Substitutions in a helical minibinder against a putative lipoprotein

The target was a putative lipoprotein from Enterobacteriaceae, possibly a single domain of it. Its site combined a largely hydrophobic helical surface with an adjoining loop.

Target sequence: MQADAAHSALKQSDDLKPVFDQAFTKVVTTPADALQPLIPAAQTFTQQLVMVGDYIAQQGTQVSFVANGIQFPTSQQASEYNKLIAPLPAQHQAFNQAWTTAVTATQ

The starting design was an 88-residue minibinder that met this site mainly through two helices.

Starting sequence: QYYVPFGPEGEAQKDYKESLKELLTRLKKAVKALDEALKKPKEEDDEDDDEEDDEVALIRAIIEILREIQDILREVMSLLMGGDYESN

Co-folded model of the target and the binder:
Amino acid sequence: MQADAAHSALKQSDDLKPVFDQAFTKVVTTPADALQPLIPAAQTFTQQLVMVGDYIAQQGTQVSFVANGIQFPTSQQASEYNKLIAPLPAQHQAFNQAWTTAVTATQ
Amino acid sequence: QYYVPFGPEGEAQKDYKESLKELLTRLKKAVKALDEALKKPKEEDDEDDDEEDDEVALIRAIIEILREIQDILREVMSLLMGGDYESN
């Protein structure tokens, strides 16, 4: 029930915590530490994707979705789109690396 | 570039715009949920003294939101950049 006391850490702060500290670290502290890099990576990636989607929506009916992707009526619009999507592969990889680290740390 | 590579078998699919709108709506909702979870209320006056159980529950809720975001991001990247993201 209270084995390793990781789940009921609410009362363990009274004094010394030899085994409880290790269990509390595994359940609470280690996942929180792993979240530190994951959250800003998720925020950076998602904010960039929202900007891409908002840009596409702002173009409205001017853009065409074709079999090989998205088509813009001017090279200036396509250039702005390309600038918005350019960071996505690196942000995706950074998020996936942070995700894998977090999952591994909480197993 | 003004085109994104098509998927291997999505040739007949012309609904990229509808799929993208739905994914972006889900993404904005998930991001809002993440932002709200990260604000962590300063006044946790529910029952006092059991804040560490609340902290564990908050961490797990954040992880679940991030899993939803991961799924959405993978699908959006596949739509926008093509489906060749195999690296972890």

Every structure and binding outcome here came from computation, not experiment. Each variant was built on the incumbent, the best design so far, and compared with it. All substitutions were in the binder.

The first variant modeled was Y3H, and it appeared to leave binding unaffected. The binder's loop residue Tyr3 had rested against target Asn68 and Gly69. Histidine kept these, reached Val66 and Gln71, and hydrogen-bonded to Asn68, while binder Leu24 lost target Gly53. The added contacts brought no net benefit, and Tyr3 stayed.

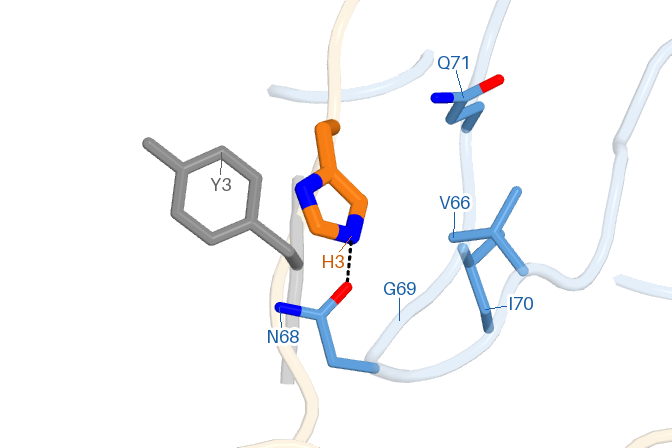
Y3H near target Asn68 and Gly69, with the old side chain gray, the new one orange and target residues blue. The close-ups each come from a single predicted structure, whose polar contacts are dashed; the text goes by what most predictions agree on, which may be fewer bonds.

Q70I gave what was likely a poorer binder than the incumbent. Gln70, in the second helix, had lain against target Phe95 and Trp99, and the variant could not be placed reliably. Aromatic neighbors might seem to invite isoleucine, but its short, branched shape may have fitted less well than a flexible chain with a polar tip.

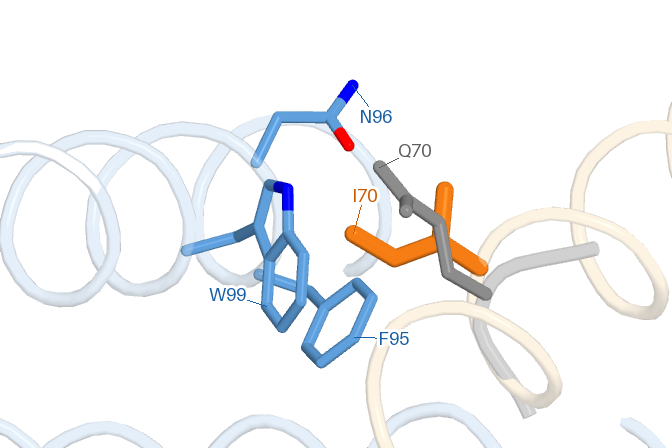
Q70I beside target Phe95, Asn96 and Trp99.

With Y85F, the binder was predicted to hold the target about as tightly. Both rings at this loop position leaned on target His92, and binder Tyr16 gained a contact with target Asn68. The hydroxyl seemed dispensable, but removing it offered no advantage, so Tyr85 remained.

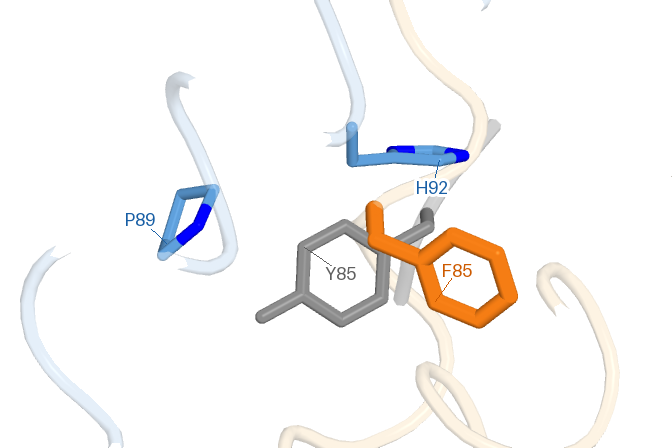
Y85F beside target Pro89 and His92.

Introducing D49E+M77H lowered the predicted affinity. Binder Asp49, in a loop, had no consistent target partner, whereas Met77 in the second helix touched target Phe45, Leu88 and His92. No dependable pose emerged. A polar ring in that mostly hydrophobic patch was a plausible cause, though neither substitution was tested alone.

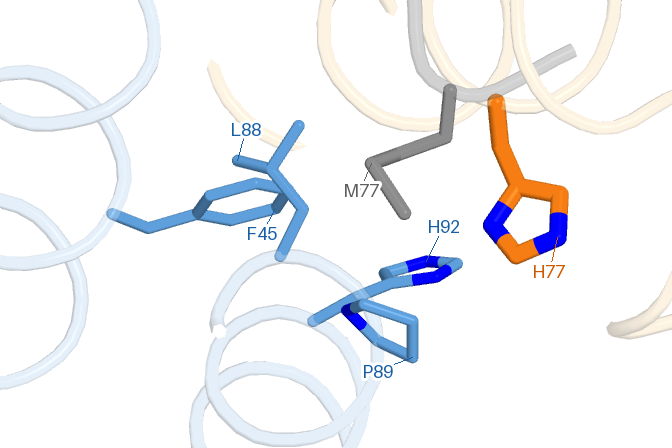
M77H among target Phe45, Leu88, Pro89 and His92.

I59K appeared in the model to impair binding. Ile59, in the second helix, had contacted target Ala32, and the lysine variant's placement was uncertain. A charge probably suited this nonpolar stretch of the target poorly.

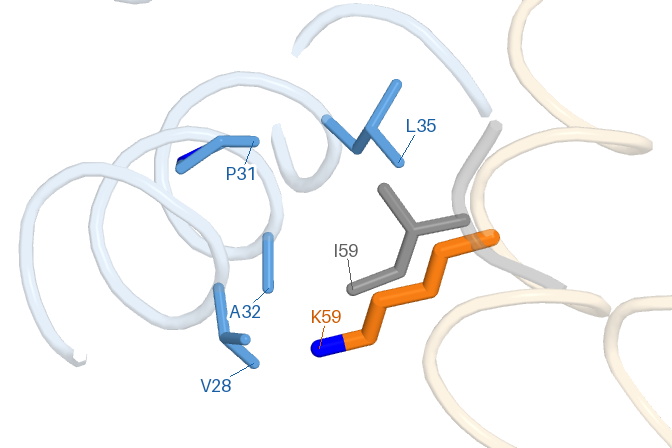
I59K, overlaid on the earlier pose, near target Val28, Pro31, Ala32 and Leu35.

I63M+Q70R produced what was likely a far better binder, and it became the incumbent. In the second helix, Ile63 had touched only target Leu35, while the longer methionine also reached Trp99 and Ala102. Arg70 kept glutamine's partners, target Phe95 and Trp99, and binder Glu55 and Ile59 both gained target Val28. Methionine may have filled spare room, and arginine's charged end can interact favorably with aromatic rings, but the credit belonged to the pair.

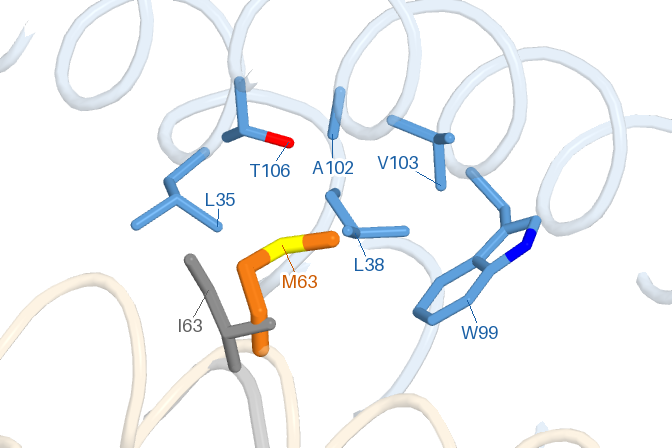
I63M facing target Leu35, Trp99 and Ala102.

With M77L, the binder was expected to bind less tightly. Leucine retained methionine's neighbors, target Phe45, Leu88 and His92. Contacts elsewhere were reshuffled, with binder Leu80 gaining target Val52 and binder Leu27 losing target Leu49, among others. These changes did not clearly explain the decline, although a flexible, unbranched chain may have fitted best here.

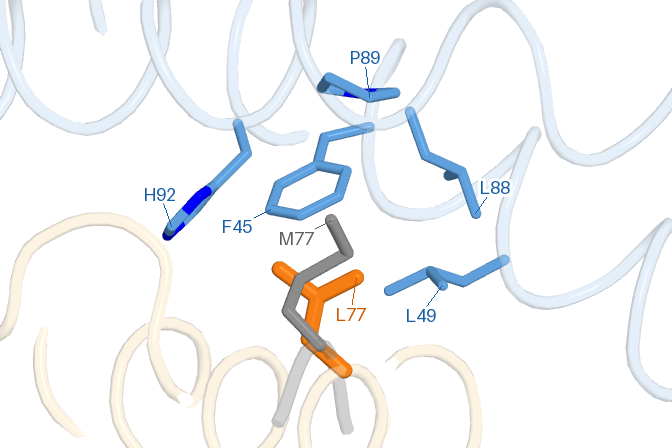
M77L among target Phe45, Leu88 and His92.

Introducing L66K sharply reduced the predicted affinity. Leu66 had sat midway along the second helix against target Leu38, and the variant yielded no trustworthy pose. Burying a charge among hydrophobic residues would be costly, which probably accounted for the drop.

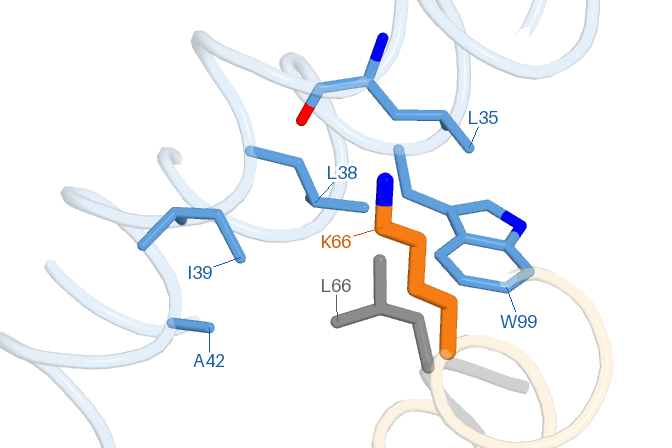
L66K near target Leu35, Leu38 and Trp99.

K17R, when modeled, appeared to enhance binding and was carried forward. Lys17, in the first helix, had lain against Phe65 in the target's loop. Arginine preserved that contact and added hydrogen bonds to the backbone of target Gly60 and Val63. Its broad guanidinium group can donate to several carbonyls at once, a likely advantage beside a loop.

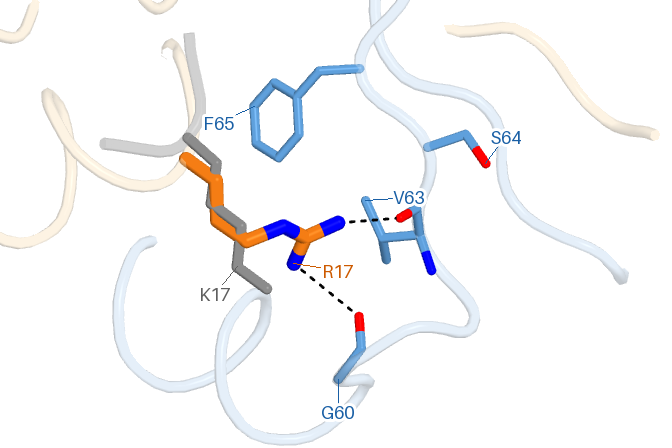
R17 replacing lysine in K17R, beside target Gly60, Val63 and Phe65.

M63Y+Y85H was likely on par with the incumbent and was not kept. Tyr63 retained target Leu35 and Ala102, traded Trp99 for Pro31 and Thr106, and hydrogen-bonded to the Pro31 backbone. His85 gave up the tyrosine's contact and hydrogen bond with target His92, while binder Ile59 lost target Pro31 and Leu35. Gains and losses may have canceled, but the separate effects were unknown.

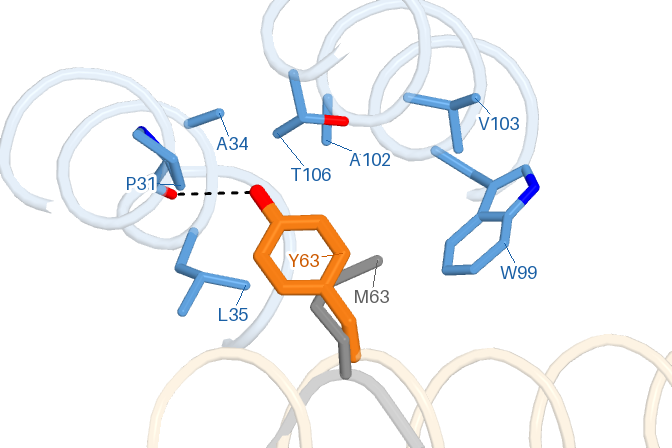
M63Y near target Pro31, Leu35, Ala102 and Thr106.

With L73Y, the binder's predicted grip weakened. Leu73, in the second helix, had nestled among target Phe45, Leu49 and Phe95. Tyrosine kept these and hydrogen-bonded to target Thr46 and the Ala42 backbone. Binder Leu66 gained target Trp99, while binder Ile59 lost target Leu35. The new bonds perhaps failed to repay the cost of accommodating a larger, more polar side chain.

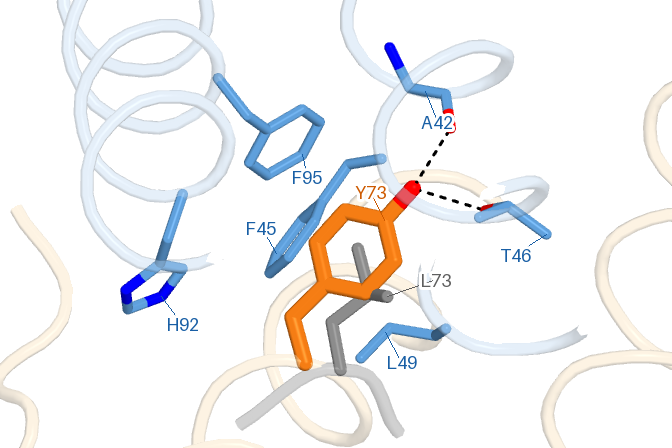
L73Y among target Ala42, Phe45, Thr46, Leu49 and Phe95.

Introducing L80I raised the predicted affinity, making this variant the incumbent. Near the end of the second helix, Leu80 had only grazed target Leu49, Val52, Ile56, Tyr81 and Leu88. Isoleucine settled against Ile70 in the target's loop, suggesting that its branching suited the space better. The gain came even though binder Arg17 lost target Phe65 and its hydrogen bond to Val63.

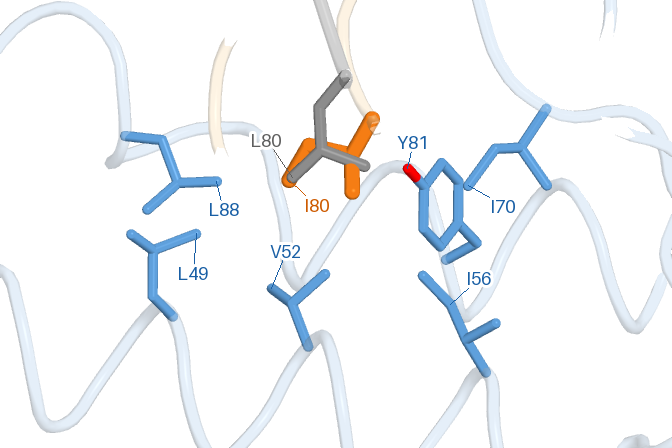
L80I surrounded by target Val52, Ile56, Ile70 and Tyr81.

Modeling Q13S+I59Q indicated severely impaired binding. Gln13, in the first helix, had touched target Ser64 and Phe65 and hydrogen-bonded to the Phe65 backbone, whereas serine merely brushed Ala67. Gln59 kept target Pro31 and Leu35 but lost Val28. The binder shifted, its Tyr2 meeting target Phe72, Thr74 and Ser75 while contacts along both helices disappeared. Either substitution could have contributed.

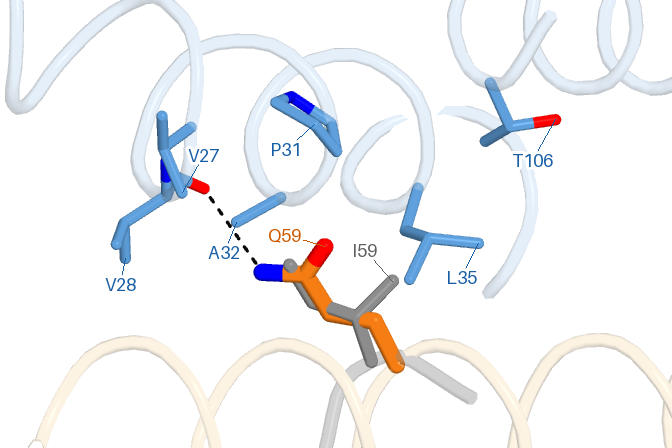
I59Q near target Val28, Pro31 and Leu35.

Q13S alone also gave a likely poorer binder, though by a smaller margin. Serine, presumably too short to reach the target's loop, made no lasting contact. The pose again moved and formed some new contacts, but binder Leu20 lost target Ile56 and Phe65, and binder Ile80 lost target Ile70. The milder decline suggested that a polar residue at position 59 had added to the pair's penalty.

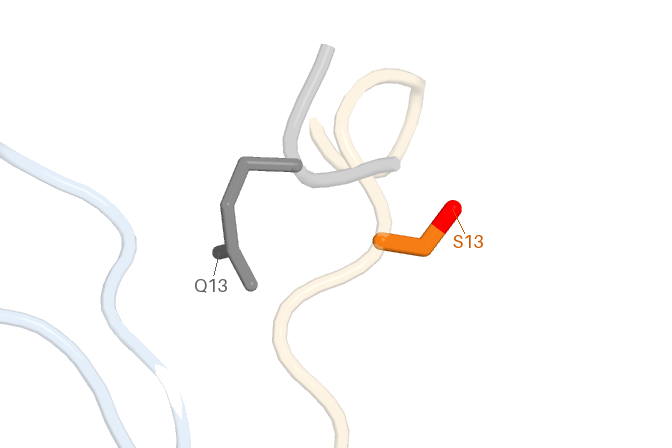
Q13S with the old binder overlaid on the new pose and no target residue close enough to draw.

With P41Y, the binder was predicted to bind far less tightly. Pro41 lay in a binder loop without a regular target partner, and tyrosine scarcely reached target Ala32. Binder Tyr2 gained contacts, while Gln13 lost its hydrogen bond to target Phe65 and Leu20 lost target Ile56. Local contacts did not explain so large a drop; proline's rigidity may have helped position the helices.

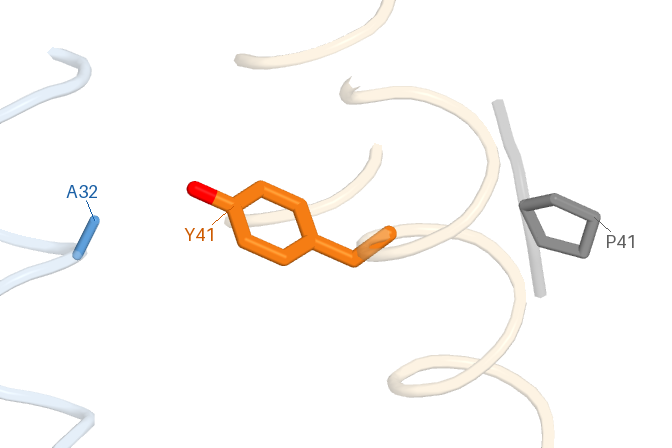
P41Y near target Ala32, with the old binder overlaid on the new pose.

Introducing L24V lowered the computed affinity. Leu24, in the first helix, had covered target Gly53, whereas valine touched Val50 instead. Binder Tyr2 again gained contacts, and Gln13 lost its hold on target Ser64 and Phe65. Glycine leaves a hollow in a helix surface, which the longer leucine probably filled better.

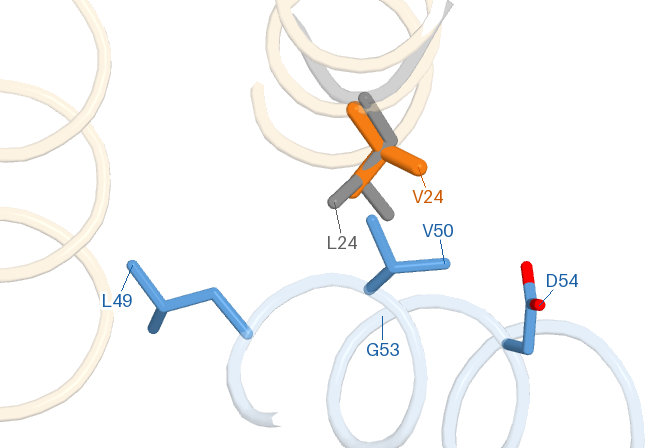
L24V beside target Val50 and Gly53.

The best design overall carried K17R+I63M+Q70R+L80I. It had a confidently modeled interface and was predicted to bind far better than the starting design.

Final sequence: QYYVPFGPEGEAQKDYRESLKELLTRLKKAVKALDEALKKPKEEDDEDDDEEDDEVALIRAIMEILREIRDILREVMSLIMGGDYESN

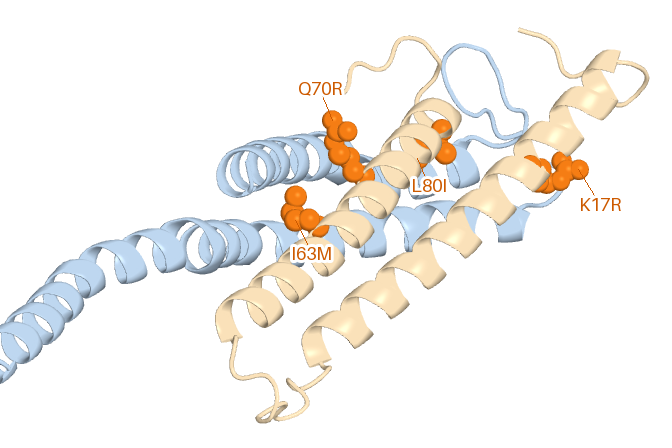
The final complex, with the target pale blue, the binder pale orange and side chains that differ from the start as orange spheres.

Overall, the predictions favored a well-fitted hydrophobic face on the binder's second helix: Ile59 against target Val28, Pro31 and Leu35, Leu66 against Leu38, Leu73 and Met77 around Phe45 and Leu49, and Ile80 against Ile70. Near target Trp99, they favored long, flexible side chains, with binder Met63 and Arg70 supported as a pair. On the first helix, they favored Leu24 over target Gly53, and the long hydrogen-bond donors Gln13 and Arg17 toward the target's loop. Binder loop positions 3 and 85 tolerated the ring exchanges tried, whereas Pro41 was best retained.

The predictions argued against charged or polar groups on the hydrophobic face, isoleucine at binder position 70, leucine at 77, tyrosine at 73, and shorter side chains at 13 or 24. Extra hydrogen bonds alone did not ensure better predicted binding, and side-chain shape seemed to matter as much as hydrophobicity.